Q: The target is a DUF1934 domain-containing protein from Candidatus Faeciplasma.

Target sequence: MRDAIISIKSIQTSGEETDTTEIITEGQYVIVSFDGSLLIRYNETEATGYDGSTTTVNVIDGKWLKMIRTGSSEAELLVELDKKNYCHYNTPFGSLTMGVSAEKVEASYSDEGAHVLAEYIIDVNSLLVGKYSLKIDVRPV

Starting minibinder: MPSRREKLQRVLEGARAGEFTREQRAFVREVHRYFRDDPRSRYDPHGRAIRLLARRIYRQVRREYGD

Predicted structure:
């Protein structure tokens, strides 16, 4: 894998409310020769509250994005065009079923780095939560 | 006494129907405070979604029943 600066910007919109987070961190990326997918990896920090975890993003342009956190905290998000996916999310108050409906999955890369854009809608037990935009920029060091 | 999972399901149904019992409104406030104060819910895609949902239901309760 190649060392890089990873910029992650996430926008959450519900009605007129917008919430934006941005993280800039060191990580690695590679183009997987088996399937041509983009693989991005970075360690979480105390700033996100997930220190001791590693986050991996794997994406195929025009198809799907999978975001996985492993280590001290575990989570998985699958954003897949043309297919609604479900996952369970555990909270101190119980487990919830989350539905993820993809609207856009784009990825491009070159020797200069990579860009990822995913847009998707989340519902919880079919109650609409909001619209999400995930933008990841990878710049090799 | 209903389990936390039953309480959570009932609150989600109540949000769709626009009706909450007094006990359910107290639970909504508890859940909202938890996710509001937990920094982990700001950066995890799943946690962000749940935090937003908890806040929206809390605001619905405030709108319908007062604070």
């Amino acid at each position: 894998m190649r060392d890089a600066i990873i910029s992650i910007k996430s926008i959450q919109t519900s009605g007129e409310e917008t919430d934006t987070t941005e993280i800039i961190t060191e990580g690695q990326y590679v183009i997987v020769s088996f399937d041509g997918s983009l693989l991005i990896r970075y360690n979480e920090t105390e700033a996100t509250g997930y220190d001791g975890s590693t986050t991996t993003v794997n994406v195929i342009d025009g198809k799907w994005l999978k975001m996985i956190r492993t280590g001290s905290s575990e989570a998985e998000l699958l954003v897949e065009l043309d297919k609604k996916n479900y996952c369970h999310y555990n909270t101190p108050f119980g487990s919830l079923t989350m539905g993820v409906s993809a609207e856009k999955v784009e990825a491009s890369y070159s020797d200069e780095g990579a860009h990822v854009l995913a847009e998707y809608i989340i519902d919880v037990n079919s109650l609409l939560v909001g619209k999400y935009s995930l933008k990841i920029d990878v710049r090799p060091v | 006494m209903p389990s936390r999972r039953e309480k959570l399901q009932r609150v989600l149904e109540g949000a769709r129907a626009g009706e909450f019992t007094r006990e359910q409104r107290a639970f909504v406030r508890e859940v909202h405070r938890y996710f509001r104060d937990d920094p982990r819910s700001r950066y995890d895609p799943h946690g962000r979604a749940i935090r937003l949902l908890a806040r929206r239901i809390y605001r619905q309760v405030r709108r319908e029943y007062g604070d």

All structures and binding effects here are computed, not measured.

Trial 1 makes V31I in binder helix 2 and L52G in helix 4. V31 touches target F93, and L52 touches target Q12, S14 and V129. What happens?

A: Predicted binding is about unchanged, so the starting design remains the current lead. I31 still meets F93, while G52 only grazes Q12, suggesting that leucine's packing is dispensable.

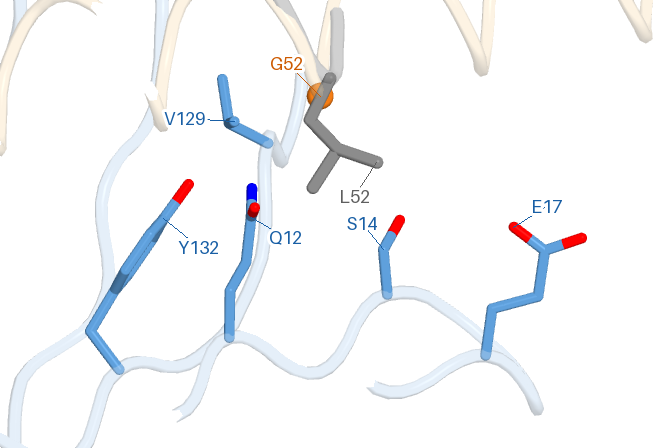
L52G near target Q12, S14 and V129, with the old side chain gray, the new orange and target residues blue. These views use one predicted model apiece and draw its polar contacts as dashes; some don't hold up in repeat predictions, and the text doesn't count them.

Q: Trial 2 makes A49E and L53F in helix 4, where A49 contacts target I122 and L53 contacts target V124 and V129.

A: This design is predicted to bind more weakly, with no reliable placement on the target. Added charge or bulk may suit this hydrophobic patch poorly.

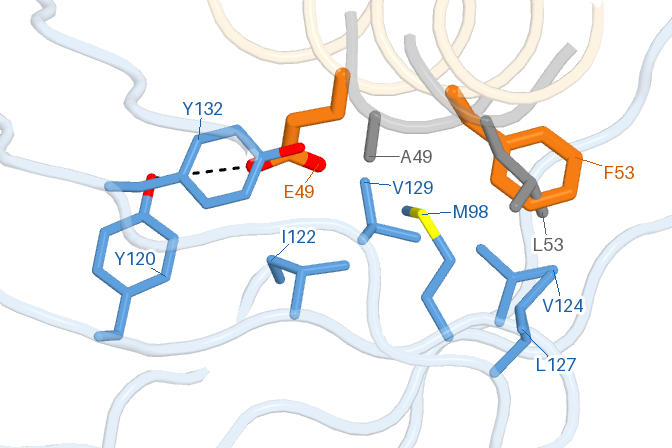
A49E and L53F near target I122, V124 and V129.

Q: Trial 3 combines F27L and E30D, both against target F93, with R48P in helix 4. R48 bonds to target S10 and D19.

A: Predicted binding holds level, and the current lead stays. The binder shifts, L27 and D30 lose contact, and P48 meets target Y89 and M98, perhaps compensating.

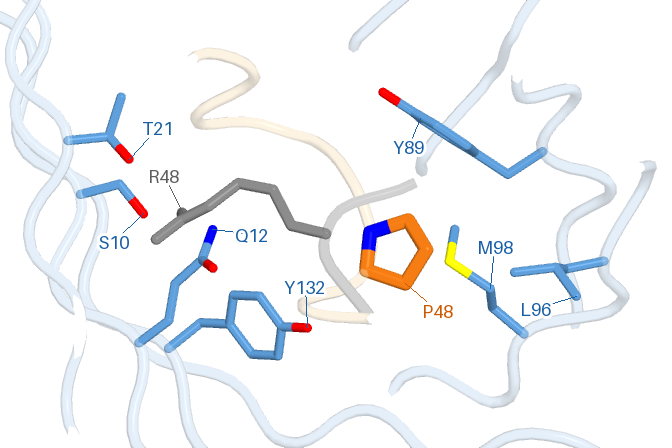
R48P near target S10, Y89 and M98.

Q: Trial 4 makes R5Q in helix 1, where arginine brushes target F93.

A: The variant is predicted to bind more tightly and becomes the current lead. Q5 rests on target G94 and hydrogen-bonds to the S95 backbone, which its shorter amide side chain probably reaches more readily.

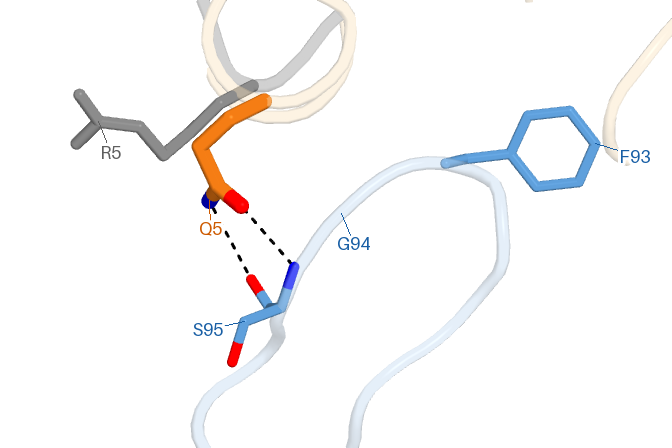
R5Q beside target F93, G94 and S95.

Q: Trial 5 makes Q5G, Y43S and H46W. Besides Q5's contacts, Y43 in helix 3 covers target T21, I23 and T48, and H46 in helix 4 meets target E76, L77, Y89 and M98.

A: It is predicted to bind more weakly. G5 loses the S95 bond and S43 retains only T48, losses that may outweigh W46 reaching target A75.

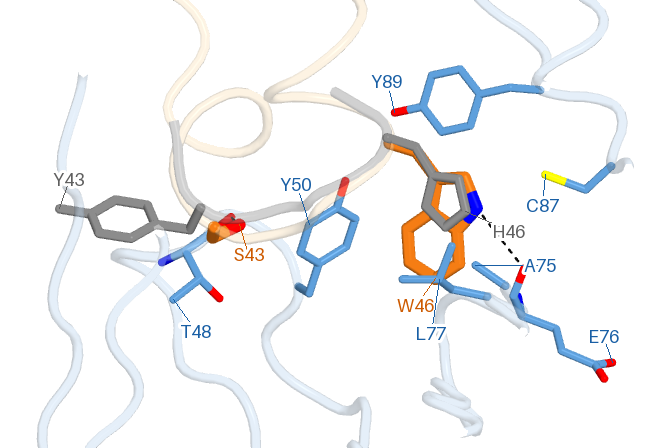
H46W and Y43S near target T48, A75 and Y89.

Q: Trial 6 pairs V31M, against target F93, with P39I in helix 3, where proline skims target T48.

A: The pair is predicted to bind more tightly, and both carry forward. M31 keeps F93, and I39 only brushes target A47, T48 and G49, so contacts offer little explanation.

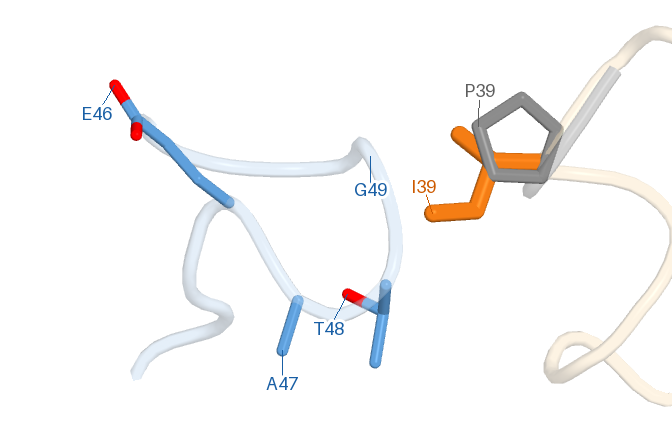
P39I beside target A47, T48 and G49.

Q: Trial 7 makes L12R, P45G and H46W again. L12 in helix 1 touches target N125 and L127, and P45 in helix 4 touches target M67 and L77.

A: This one is predicted to bind much more weakly. R12 bonds to N125 but leaves L127, G45 trades its packing for a backbone bond to target Y132, and W46 adds M67. Lost hydrophobic contact or glycine's flexibility could be responsible.

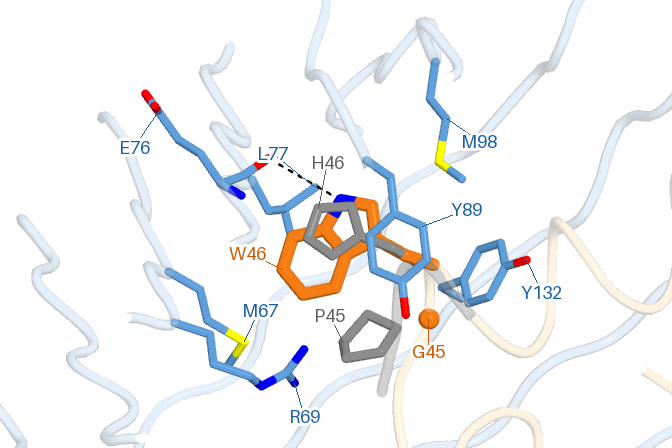
H46W and P45G near target M67, L77 and Y132.

Q: Trial 8 makes Q9S, P45E and A49G. Q9 has no lasting contact, P45 meets target M67 and L77, and A49 meets target I122.

A: The design is predicted to bind more weakly. E45 bonds to target S10, but G49 loses I122, and glycine may also loosen the helix.

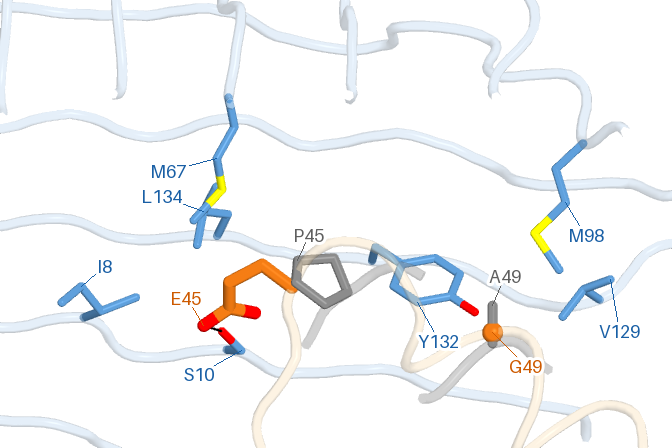
P45E and A49G near target S10, M67 and V129.

Q: Trial 9 revisits A49E, with R4Q in helix 1 and F35Y in helix 2. R4 touches target P92 and F93, and F35 touches target T91 and F93.

A: Together they are predicted to bind more weakly. Q4 loses F93, Y35 loses T91, and E49 lies against target M98, I122 and Y132, where burying a charge is probably costly.

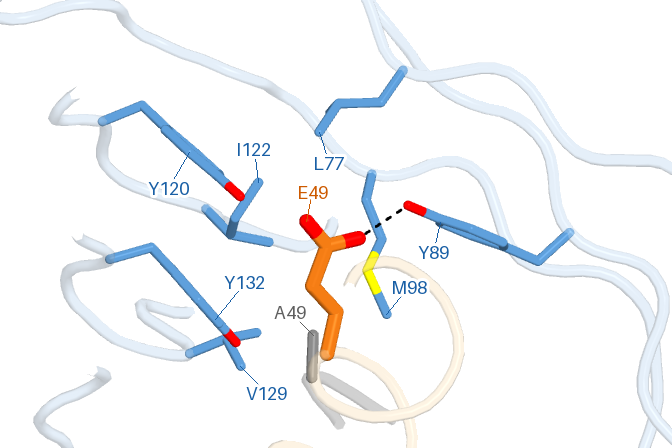
A49E among target M98, I122 and Y132.

Q: Trial 10 makes L8V and R16K in helix 1 and R59Q in helix 4. L8 contacts target G94 and L96, R16 contacts target N125 and L127, and R59 pairs with target E17.

A: It is predicted to bind more weakly. K16 preserves arginine's contacts, so likelier causes are the shorter V8 trading its partners for target F93, or Q59 losing the salt bridge.

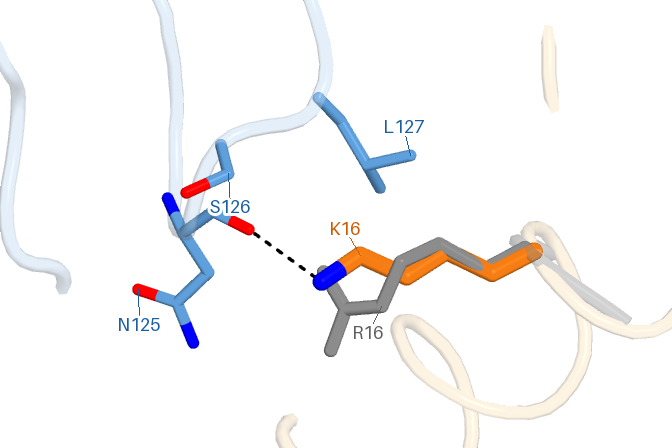
R16K beside target N125 and L127.

Q: Trial 11 makes H46Q, G47L and L52R in helix 4. H46 bonds to target E76's backbone, G47 grazes target Y89, and L52 touches target Q12 and V129.

A: The combination is predicted to bind more tightly and becomes the current lead. Q46 keeps the backbone bond, L47 lies against Y89, and R52 hydrogen-bonds to Q12. These gains may outweigh binder R55 and R59 losing their salt bridges to target E17.

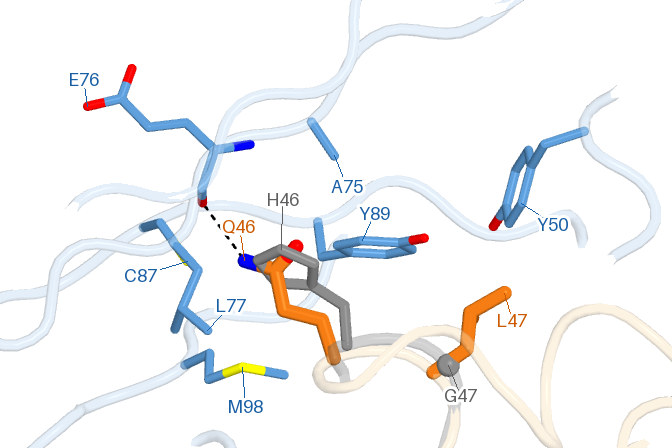
H46Q and G47L near target E76, L77 and Y89.

Q: Trial 12 makes E30V, Y34L and A49Q. In helix 2, E30 and Y34 flank target F93, with Y34 also on P92. A49 now touches target I122 and Y132.

A: This variant is predicted to bind much more weakly. V30 loses F93, L34 loses P92, and Q49 leaves I122 to bond with target Q12 and S14. Those polar bonds apparently cannot replace the packing.

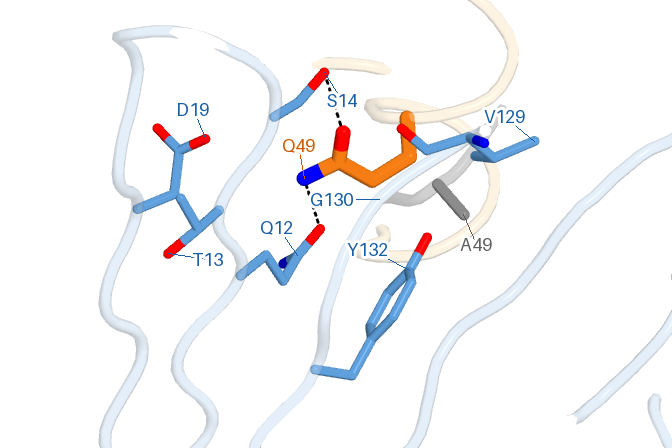
A49Q near target Q12, S14 and Y132.

Q: Trial 13 makes D37E and S41A, neither in steady contact, plus R48H. R48 bonds to target S10 and forms a salt bridge with D19.

A: Predicted binding barely moves, so the current lead stands. H48 hydrogen-bonds to target D19 and Y132 and rests on Q12, plausibly an even exchange.

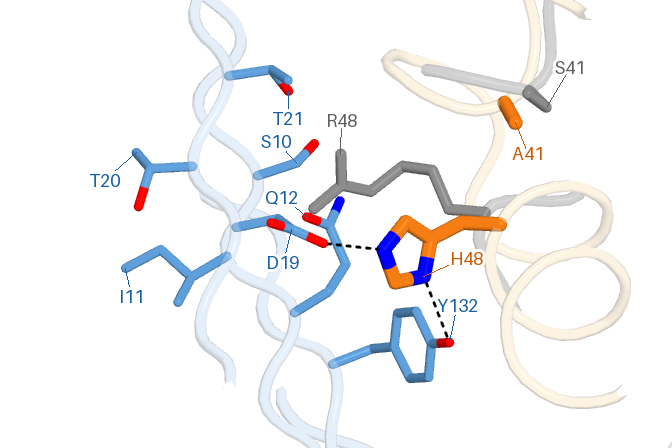
R48H and S41A, with target Q12, D19 and Y132.

Q: Trial 14 combines R48H with R10E in helix 1 and Q60A in helix 4, where neither old residue holds the target.

A: Again, predicted binding is similar and nothing carries forward. H48 makes the same contacts, while E10 and A60 stay clear of the target.

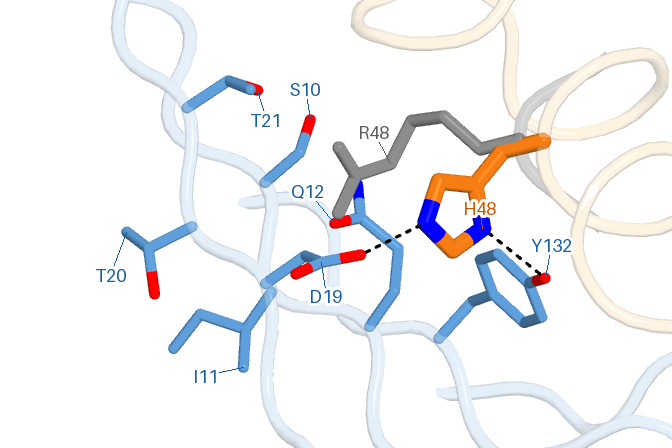
R48H near target Q12, D19 and Y132.

Q: Trial 15 makes just D37E and R48H, replacing the same residues as before.

A: There is no clear predicted change, and the current lead stays. H48 now hydrogen-bonds to target Q12 too, so an extra bond need not bring a gain.

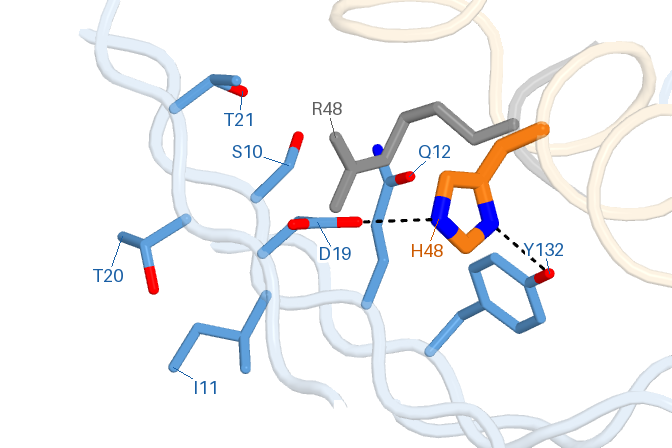
R48H with target S10, Q12, D19 and Y132.

Q: Trial 16 makes L12H, R48L and A49T. L12 meets target N125 and L127, R48 bonds to target S10 and D19, and A49 meets target I122 and Y132.

A: The design is predicted to bind more weakly. H12 bonds to N125 and T49 to Y132, but L48 only touches target Q12. Binder R56 also loses its bonds to the target backbone, which may contribute.

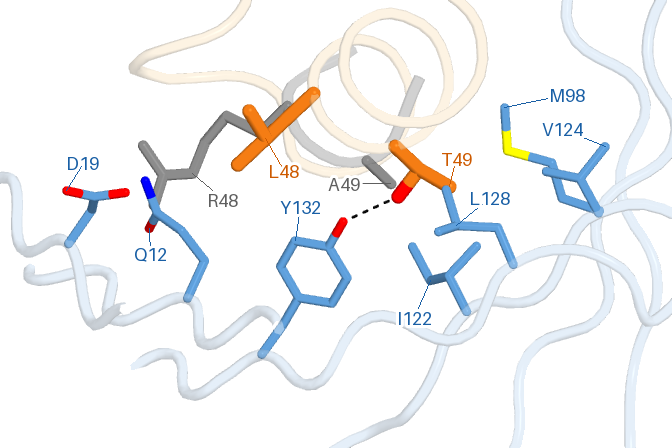
R48L and A49T near target Q12, I122 and Y132.

Q: Trial 17 makes Q5L, Q46I and R56W. All three old residues bond to target backbone: Q5 at S95, Q46 at E76, and R56, in helix 4, at L128 and V129.

A: It is predicted to bind much more weakly. L5 skims S95, I46 meets target C87, Y89 and M98, and W56 loses contact. None keeps those hydrogen bonds, the likely cause.

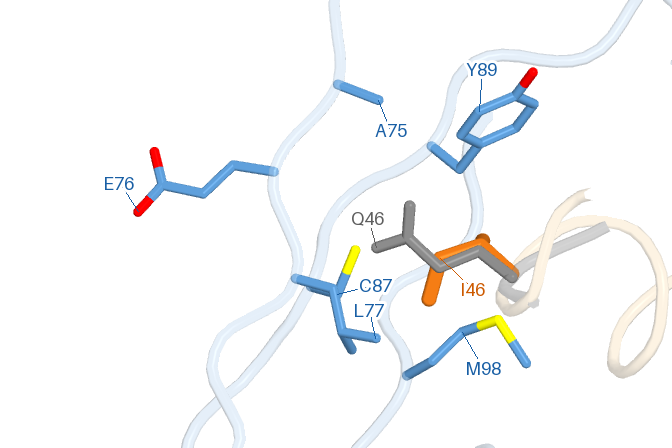
Q46I near target E76, C87, Y89 and M98.

Q: Trial 18 joins R48H and Q60A with E23R in helix 2. Of the old residues, only R48 holds the target, at S10, Q12 and D19.

A: This design is predicted to bind more tightly and becomes the current lead. H48 again bonds to target D19 and Y132, while R23 and A60 make no lasting contact. Comparison with trial 14 hints that the charges at binder positions 10 and 23 matter, but contacts don't explain the gain.

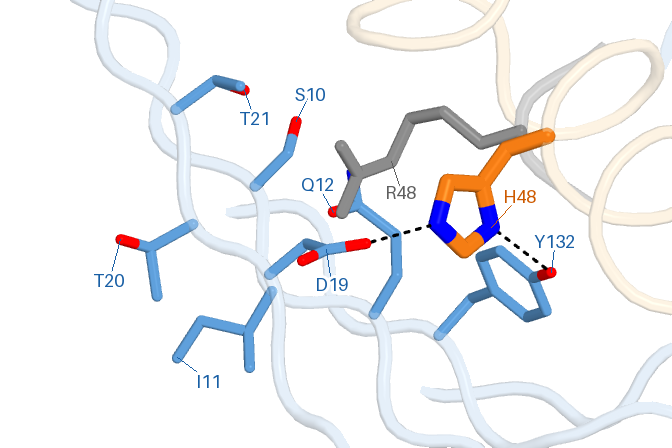
R48H beside target Q12, D19 and Y132.

Q: Which design is best overall?

A: That one, predicted to bind much more tightly than the start, with a confidently modelled interface. It carries R5Q, E23R, V31M, P39I, H46Q, G47L, R48H, L52R and Q60A.

Final sequence: MPSRQEKLQRVLEGARAGEFTRRQRAFVREMHRYFRDDIRSRYDPQLHAIRRLARRIYRAVRREYGD

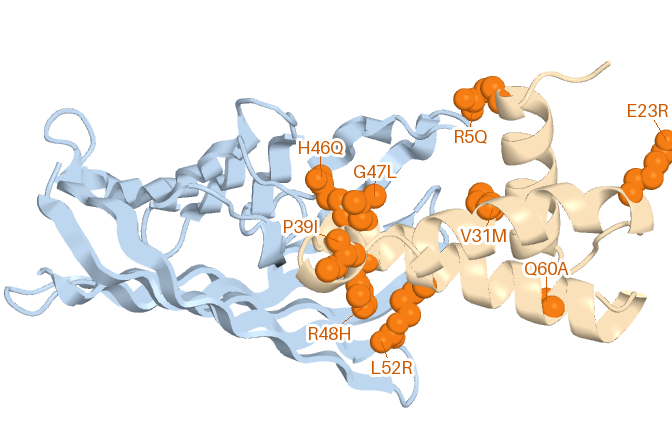
The final complex, with the target pale blue, the binder pale orange and changed side chains as orange spheres.

Q: What does this target want from a binder?

A: The predictions favor hydrophobic packing bordered by hydrogen bonds to the target's backbone. Binder F27, M31, Y34 and F35 surround target F93, while L8, Y43, L47, I50 and L53 cover neighboring surfaces. Binder Q5, R16, Q46 and R56 supply hydrogen-bonding side chains for the backbone at target S95, N125, E76 and L128. Near acidic target E17 and D19, histidine or arginine suits binder position 48 and arginine suits 52, though both positions tolerate change.

The predictions also favor keeping P45 and a small alanine at 49, and disfavor tryptophan at 46 or nonpolar replacements for the backbone-bonding residues. Only R5Q appears alone, so the other preferences are inferred from combinations.